# A nanobody interface with a plant TOG domain

The target was an XMAP215/Dis1/CLASP TOG domain-containing protein from Pentapetalae.

Target sequence: MHFCLKKTCFIFERMSKIMKEHKNPKVLSEGLLWMVSAVDDFGVAHLKLKDVIDFCKDTGLQSSAAATRNATIKLIGASHKFVGPDIKAFLSDVKPALLSAVEAECEKNPFEVHVHTDR

Starting nanobody: QVQLVESGGGLVQAGGSLRLSCAASGFTFENNVMHWYRQAPGKEREWVAAIYPLAGTTHYADSVKGRFTISRDNAKNTVYLQMNSLKPEDTAVYYCNVVIYYSRRSRENYWGQGTQVTVSS

Folding the sequences together gives this model.
Amino acid sequence: MHFCLKKTCFIFERMSKIMKEHKNPKVLSEGLLWMVSAVDDFGVAHLKLKDVIDFCKDTGLQSSAAATRNATIKLIGASHKFVGPDIKAFLSDVKPALLSAVEAECEKNPFEVHVHTDR
Amino acid sequence: QVQLVESGGGLVQAGGSLRLSCAASGFTFENNVMHWYRQAPGKEREWVAAIYPLAGTTHYADSVKGRFTISRDNAKNTVYLQMNSLKPEDTAVYYCNVVIYYSRRSRENYWGQGTQVTVSS
């Protein structure tokens, strides 16, 4: 039996469902905001983070619905607190206006340096 | 439970090369910054290199830039340190390290047992 924290299993299952149902803009927007709360509370250690950020880049940020784009930007910002500036490098091919909004949100969610000699 | 197991250390002459490996388990490897540290006898443990999870951005201590390369293989849950142009001052126990954030209020710092690298003149 694989070790699985009950909260982390629930988070993985719910995130998978949200990404599968992304065609419904209202469900997607609400799901993304729930994911922001999950990241704020539980960090990113138990997530398939690359899959989530790929979804943000390829679907969430490309949405015609402003609520979905805004929720996506918040999720990227919340993730930045834990993984730092690499998330911005991963998104560097995003359109300039969207990248500017992402960068502004990341500034609201500062990363604490965890590499002691990198300054 | 988190485990980090280093291997690949040994004795090598100055100018030589070694490749260290760190096999990781018990956490979502692909989400985390991975680090190498080293500790020479009688000295404090010092940071050597880091590799970030998403874009694979790398960082190095000034003392090893241009000689050491950190890399990762997420499919194998393994981080590597390729050490070239080795010098006697690179002699140390090398440690794999990860800091895991379980929440905004909970982080844990994990270390392997280390692997000895000895560079003879």

None of these nanobodies was made or assayed; their structures and binding effects are all predictions.

## CDR1 and CDR2 around target L49 and D86

The first nanobody mutant combined N31Q, Y52F and S103D, and was predicted to bind far worse than the start. In CDR1, N31 had hydrogen-bonded to the backbone of target V44, L47 and L49. Y52 in CDR2 had rested against target D86, and S103 in CDR3 against target F42. The mutant could not be placed reliably, so its new contacts were unknown. Glutamine's extra carbon may have misaligned the amide, though the lost tyrosine hydroxyl or the added charge could also have mattered. The starting nanobody remained the working design.

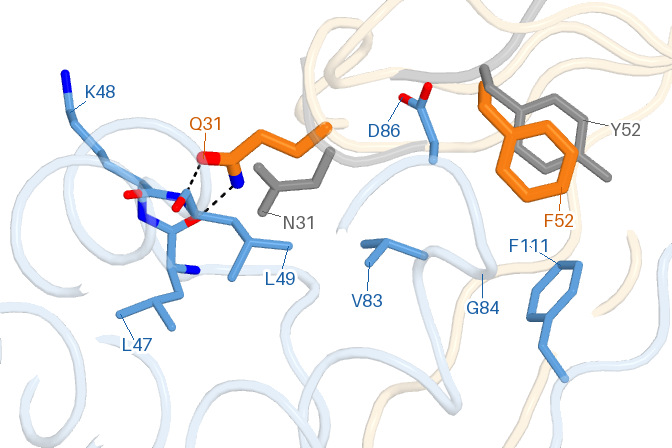
N31Q and Y52F with target L47, L49, D86 and F111, showing old side chains in gray, new ones in orange and target residues in blue. Here and below, any dashes link polar atoms that lie close in one sampled model; some don't hold up in repeat predictions, and the text doesn't count them.

Pairing N31L with L54Y was computed to be strongly unfavorable. Leucine is about the size of asparagine, but its side chain cannot form hydrogen bonds. In CDR2, L54 had nestled among target L49, K50, I87 and F90, a largely hydrophobic patch where tyrosine may have been too bulky. With no dependable model of the complex, neither swap could be singled out.

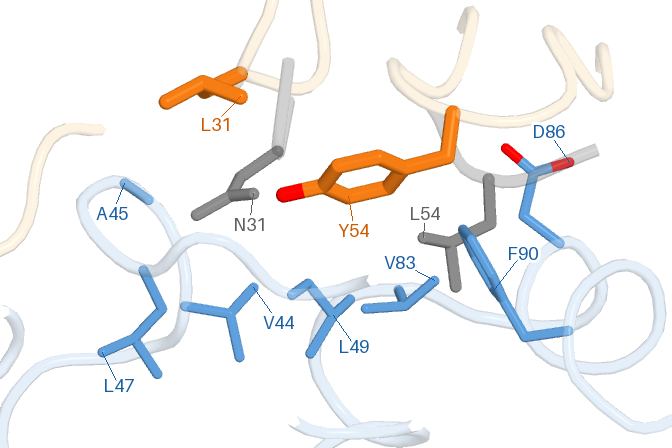
L54Y and N31L with target V44, L47, L49, D86 and F90.

The mutant carrying N31I and R104Y was also predicted to bind far worse, and its position on the target was uncertain. Isoleucine removed the amide that had engaged the target's backbone, while tyrosine removed the CDR3 charge that had formed a salt bridge with target D41. Either loss could have contributed.

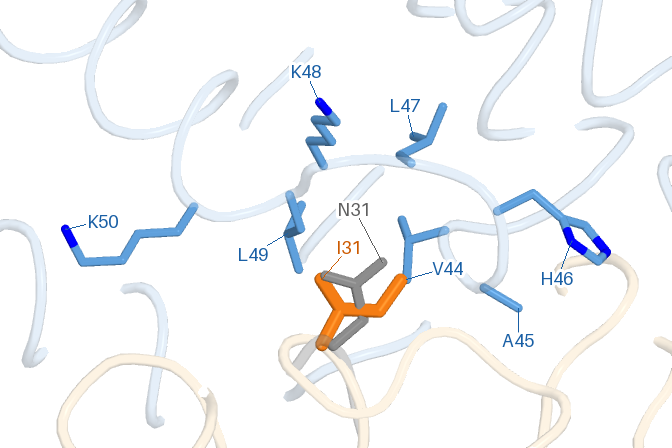
N31I, overlaid on the earlier design's pose, with target residues V44 through K50.

L54K with S103V was computed to be highly unfavorable and gave no reliable binding geometry. Burying a charge is costly, and lysine at the old leucine site would have faced both hydrophobic side chains and the positive target K50. That offered a plausible explanation, although valine also replaced the small serine that had touched target F42.

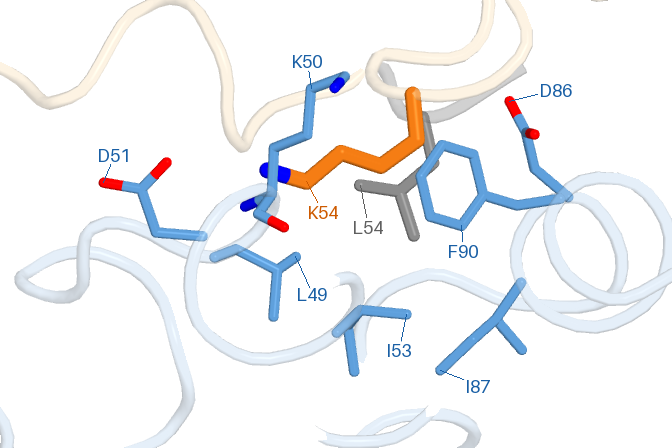
L54K, overlaid on the earlier design's pose, with target L49, K50, I87 and F90.

Three CDR2 swaps, Y52L, A55P and G56W, gave a mutant predicted to bind much worse. Binder A55 had touched target A89 and F90 and used its backbone to hydrogen-bond with target D86, which binder Y52 leaned on and G56 only grazed. Proline has no backbone NH to donate, and tryptophan needs far more room than glycine, so the loop may have lost its fit. No trustworthy complex emerged to confirm this.

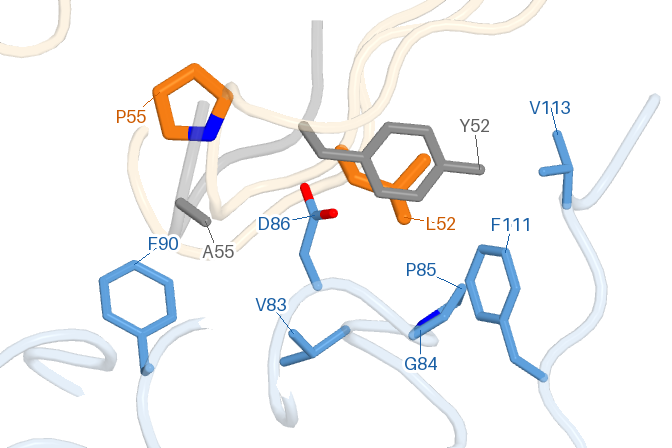
Y52L and A55P with target V83, D86, F90 and F111.

## The contacts near target K81 and V115

H35S together with R104N was computed to be roughly neutral. Binder H35 had lain against target V115, whereas serine found no lasting partner. N104 gave up the salt bridge to target D41, but packed against and hydrogen-bonded to target K81, and its backbone bonded to that of target D40. Elsewhere, binder N31 lost its packing against target L49.

Gains and losses may have cancelled, and the original salt bridge appeared replaceable. Neither swap was carried forward.

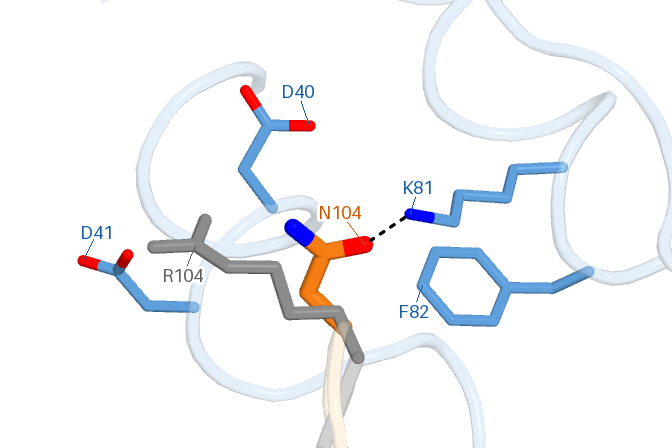
R104N with target D40, D41, K81 and F82.

## CDR2 and CDR1 facing target F90 and L49

The L54R and S103T mutant was predicted to bind far worse, with no well-defined placement. Threonine was a modest change from the serine beside target F42. Arginine, like lysine before it, put a long, positive side chain where leucine had met a mostly nonpolar surface. This made L54R the likelier cause, though it was not tried alone.

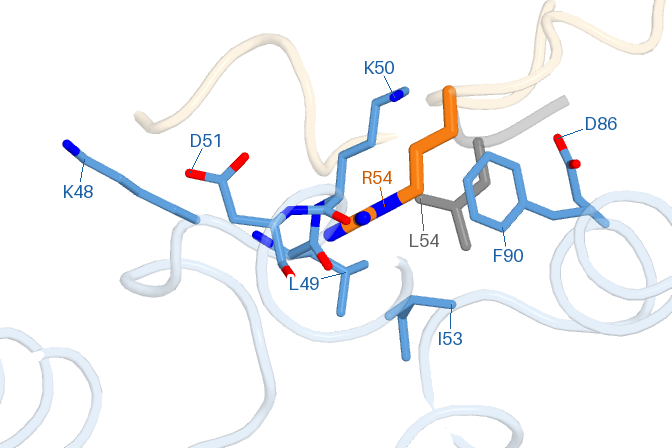
L54R, overlaid on the earlier design's pose, with target L49, K50, I53 and F90.

Combining T28V, N31D and P53Q was computed to be unfavorable. Valine lacked the hydroxyl of binder T28, which had hydrogen-bonded to the backbone of target A45. Aspartate kept the shape of N31 but could not donate hydrogen bonds to backbone carbonyls. Binder P53 had only brushed target D86, yet its ring may have helped to shape CDR2. The modelled complex was too uncertain to distinguish these possibilities.

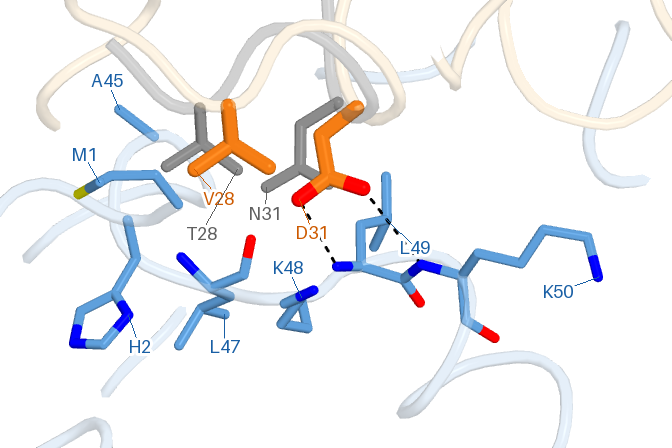
N31D and T28V with target A45, L47, K48 and L49.

With Y52R and L54Y, the nanobody was predicted to bind much worse and could not be positioned with confidence. Arginine might have seemed a natural partner for target D86, but that aspartate was already engaged by the CDR2 backbone. Any charge attraction apparently failed to make up for removing the Y52 ring and enlarging the residue facing target I87 and F90.

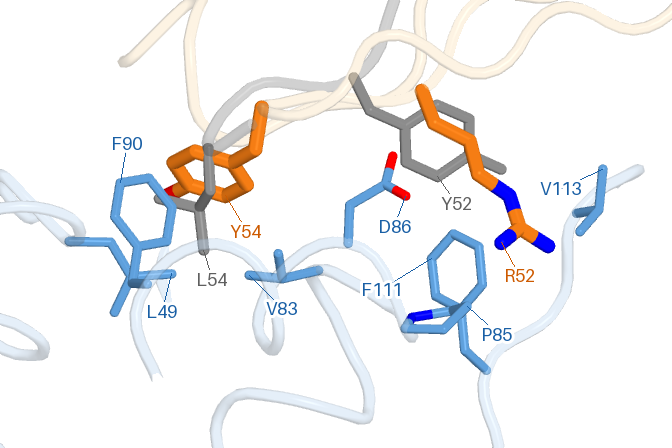
L54Y and Y52R with target L49, V83, D86, F90 and F111.

The swaps F29I, N31S and T57S were together computed to be very unfavorable. Binder F29 had made no persistent contact with the target, and T57 had only skimmed target D86 and A89. Serine may have been too short to reproduce all the bonds of N31, or replacing F29 may have disturbed CDR1 from within. The mutant had no credible bound arrangement to inspect.

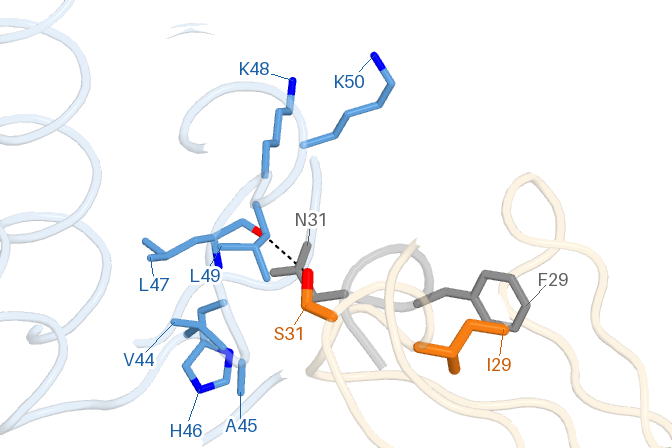
N31S and F29I with target V44, A45, L47 and L49.

A mutant bearing Y52E, L54A and Y101H was predicted to bind far worse, again without a reliable placement. Glutamate would have brought a negative charge close to target D86, and alanine would have left much of the leucine's space empty. In CDR3, histidine replaced a tyrosine that had rested on target F82. The separate effects were unresolved, and the working design was still the starting sequence.

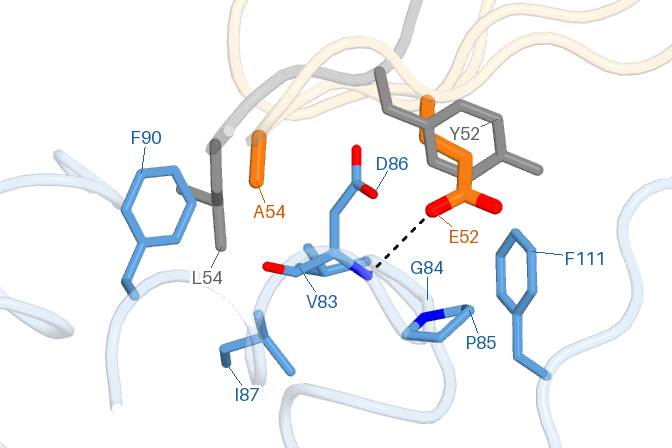
Y52E and L54A with target V83, D86, I87 and F90.

## CDR1 and CDR3 beside target H46, F111 and H114

T28L with V33I was computed to be favorable. At binder position 28, the hydrogen bond to the backbone of target A45 gave way to leucine packing against target H46 and L47. Binder V33 had lacked a stable contact, but isoleucine, one carbon larger, reached target F111.

Added nonpolar contact at two CDR1 sites probably outweighed the lost bond, even though binder R104 now sat near the similarly charged target K81. Both swaps entered the working design.

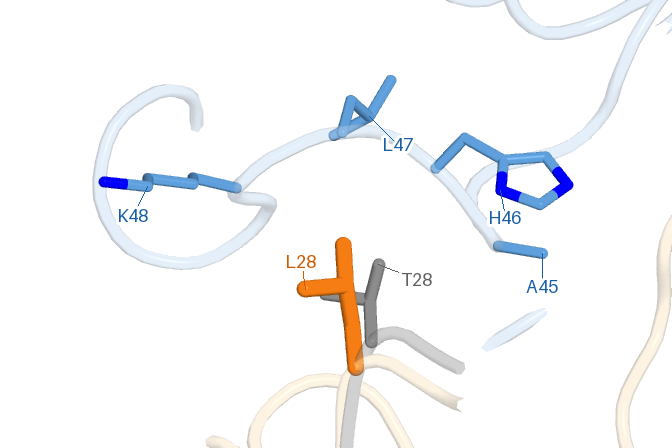
T28L with target A45, H46, L47 and K48.

The next mutant, L28T plus R107S, was predicted to bind worse than this updated design. Threonine recovered its bond to target A45 and surrendered the packing on target H46 and L47. Binder position 107 had no steady partner as either arginine or serine. The contacts therefore suggested that leucine was the more useful residue at 28, although an indirect effect of R107S remained possible. L28 stayed.

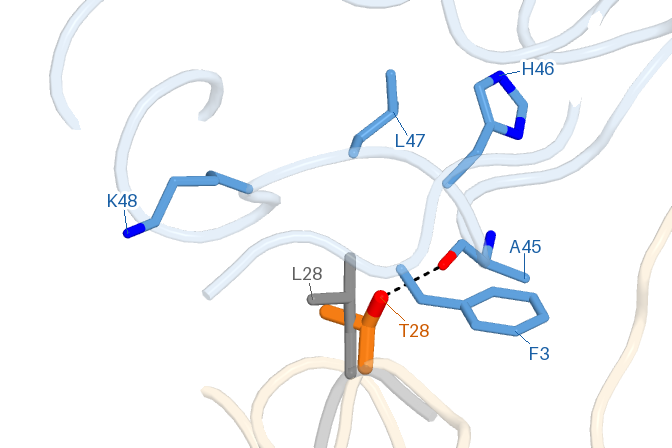
L28T with target F3, A45, H46 and L47.

N31S, I33T and R107P were jointly computed to be unfavorable and were not kept. Binder S31 still bonded to the backbone of target L47 and L49 but no longer to V44, consistent with its shorter reach. T33 lost the contact with target F111, and binder S103 came away from target F42. Proline at 107, like arginine, made no lasting contact. The thinner CDR1 interface plausibly accounted for the decline.

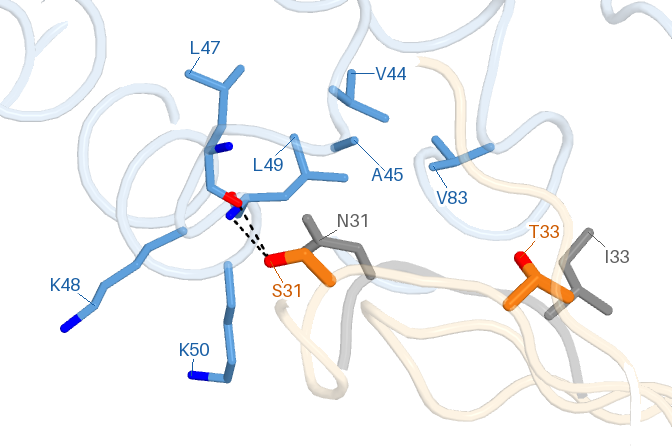
N31S and I33T with target V44, L47, L49 and V83.

Introducing L28R and Y101H produced a mutant predicted to bind better. R28 preserved the packing against target H46 and L47 and added a hydrogen bond to the H46 backbone. Arginine can do both jobs because its polar tip sits on a long hydrocarbon stem.

In CDR3, H101 kept a ring against target F82 while also touching and hydrogen-bonding to target H114. Each swap thus added a polar contact without sacrificing packing, so either could have driven the gain. Both were carried into the working design.

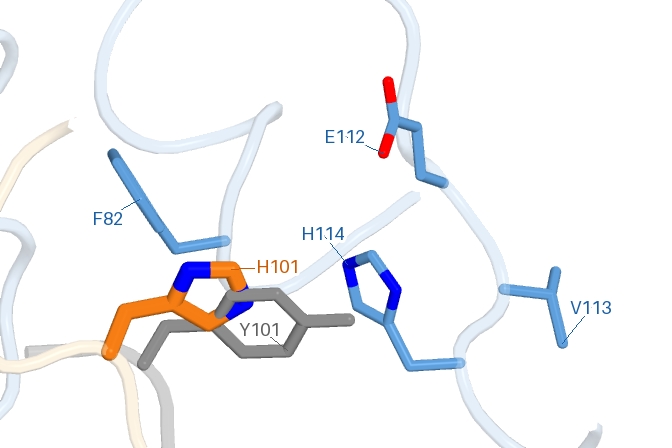
Y101H with target F82, E112, V113 and H114.

The combination of R28T, N31S and V99I was predicted to bind worse. T28 bonded to the backbone of target A45 and H46 and still touched H46, but lost the packing on target L47. In the working design, N31 had bonded to target V44, A45 and L47 and leaned on L49; serine bonded only to target L47 and L49. In CDR3, V99 had packed against target H114, while I99 merely grazed target V115.

Binder N32 and I100 gained contacts with target A45, but binder T57 lost a backbone hydrogen bond to target D86. The rearrangement apparently cost more than it returned, and the mutant was set aside.

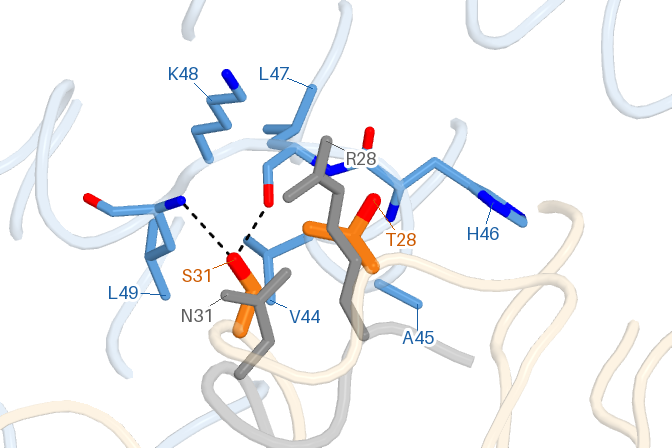
N31S and R28T with target V44, A45, H46, L47 and L49.

## Polar contacts at target K81, D86 and V44

Together, N32S, V99I and R104E were computed to be favorable. Binder position 32 had no stable contact before or after, and I99 lay against target H114 just as valine had. The clearest change was at binder position 104. Arginine had held target D41 through a salt bridge, packing and a backbone hydrogen bond; glutamate instead packed against target K81 and formed a salt bridge there.

This part of the target offered both charges, and pairing with its lysine may have been the better option despite the nearby negative target D40. The companion swaps could also have helped, and all three joined the working design.

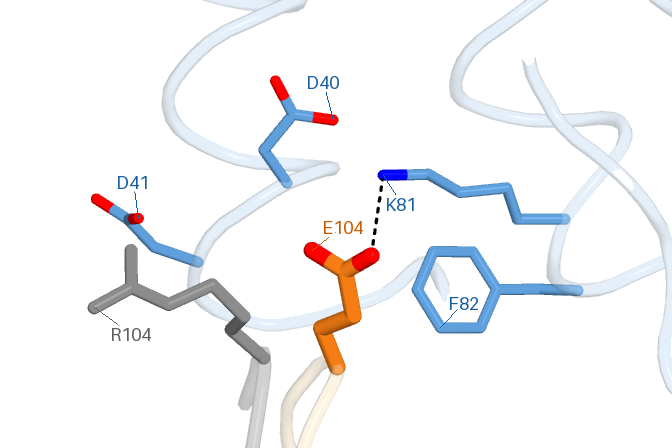
R104E with target D40, D41, K81 and F82.

The N31F and T57R mutant was predicted to bind far worse, and no convincing complex was obtained. Phenylalanine replaced the amide bonded to target V44, A45 and L47 with a large nonpolar ring. Binder T57 had engaged target D86 through both backbone and side chain, a close fit that arginine may have been too long to preserve despite its complementary charge. Neither swap was retained.

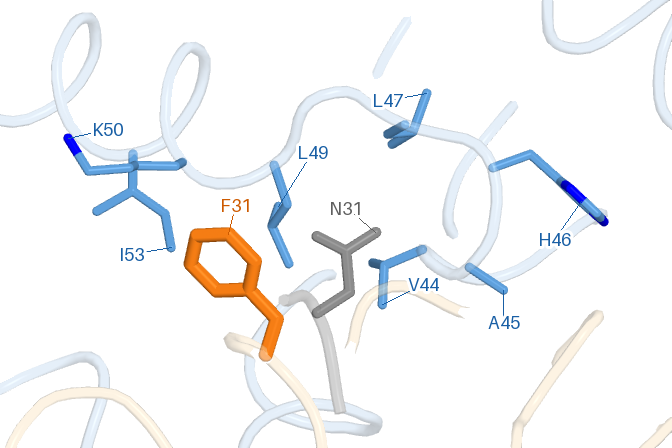
N31F with target V44, A45, L47, L49 and I53.

## The interface as a whole

The best design overall differed from the start by T28R, N32S, V33I, V99I, Y101H and R104E. It was predicted to bind far better than the starting nanobody, and its interface was modelled with confidence.

Final sequence: QVQLVESGGGLVQAGGSLRLSCAASGFRFENSIMHWYRQAPGKEREWVAAIYPLAGTTHYADSVKGRFTISRDNAKNTVYLQMNSLKPEDTAVYYCNVIIHYSERSRENYWGQGTQVTVSS

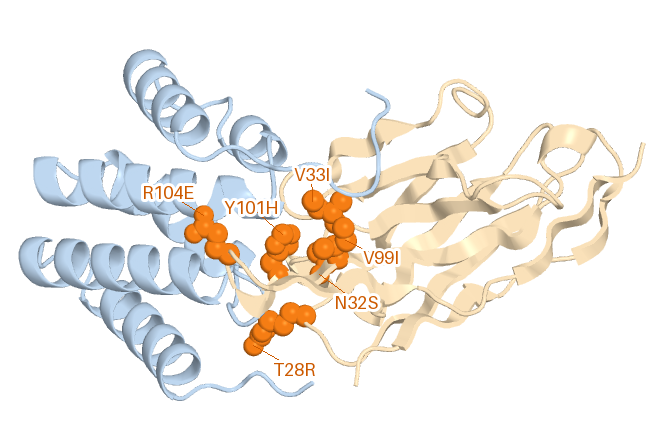
The whole final complex, with the target in pale blue, the nanobody in pale orange and side chains that differ from the start as orange spheres.

The predictions favored keeping two binder anchors. One was N31, whose compact amide bonded to the backbone of target V44, A45 and L47. The other was L54, an aliphatic side chain seated among target L49, K50, I53, I87 and F90. Around it, binder Y52 lay against target V83, D86 and F111, while the backbone of binder residues 54 to 57 hydrogen-bonded to target D86.

Beyond these anchors, the predictions favored a long side chain able to pack and hydrogen-bond at binder position 28, isoleucine at 33 to reach target F111, and glutamate at 104 opposite target K81. The best design also had an aliphatic residue at 99 against target H114 and a ring at 101 against target F82. The bond from H101 to target H114 did not persist in the final model, where binder R107 engaged that histidine.

The predictions argued against nonpolar, acidic, longer or shorter replacements for binder N31, against charged, aromatic or very small residues at 54, and against replacing Y52 or crowding the CDR2 turn. Because every swap came with others, these preferences were inferred from combinations. Overall, the favored binder kept its CDR1 amide and CDR2 leucine in place and refined the contacts around them.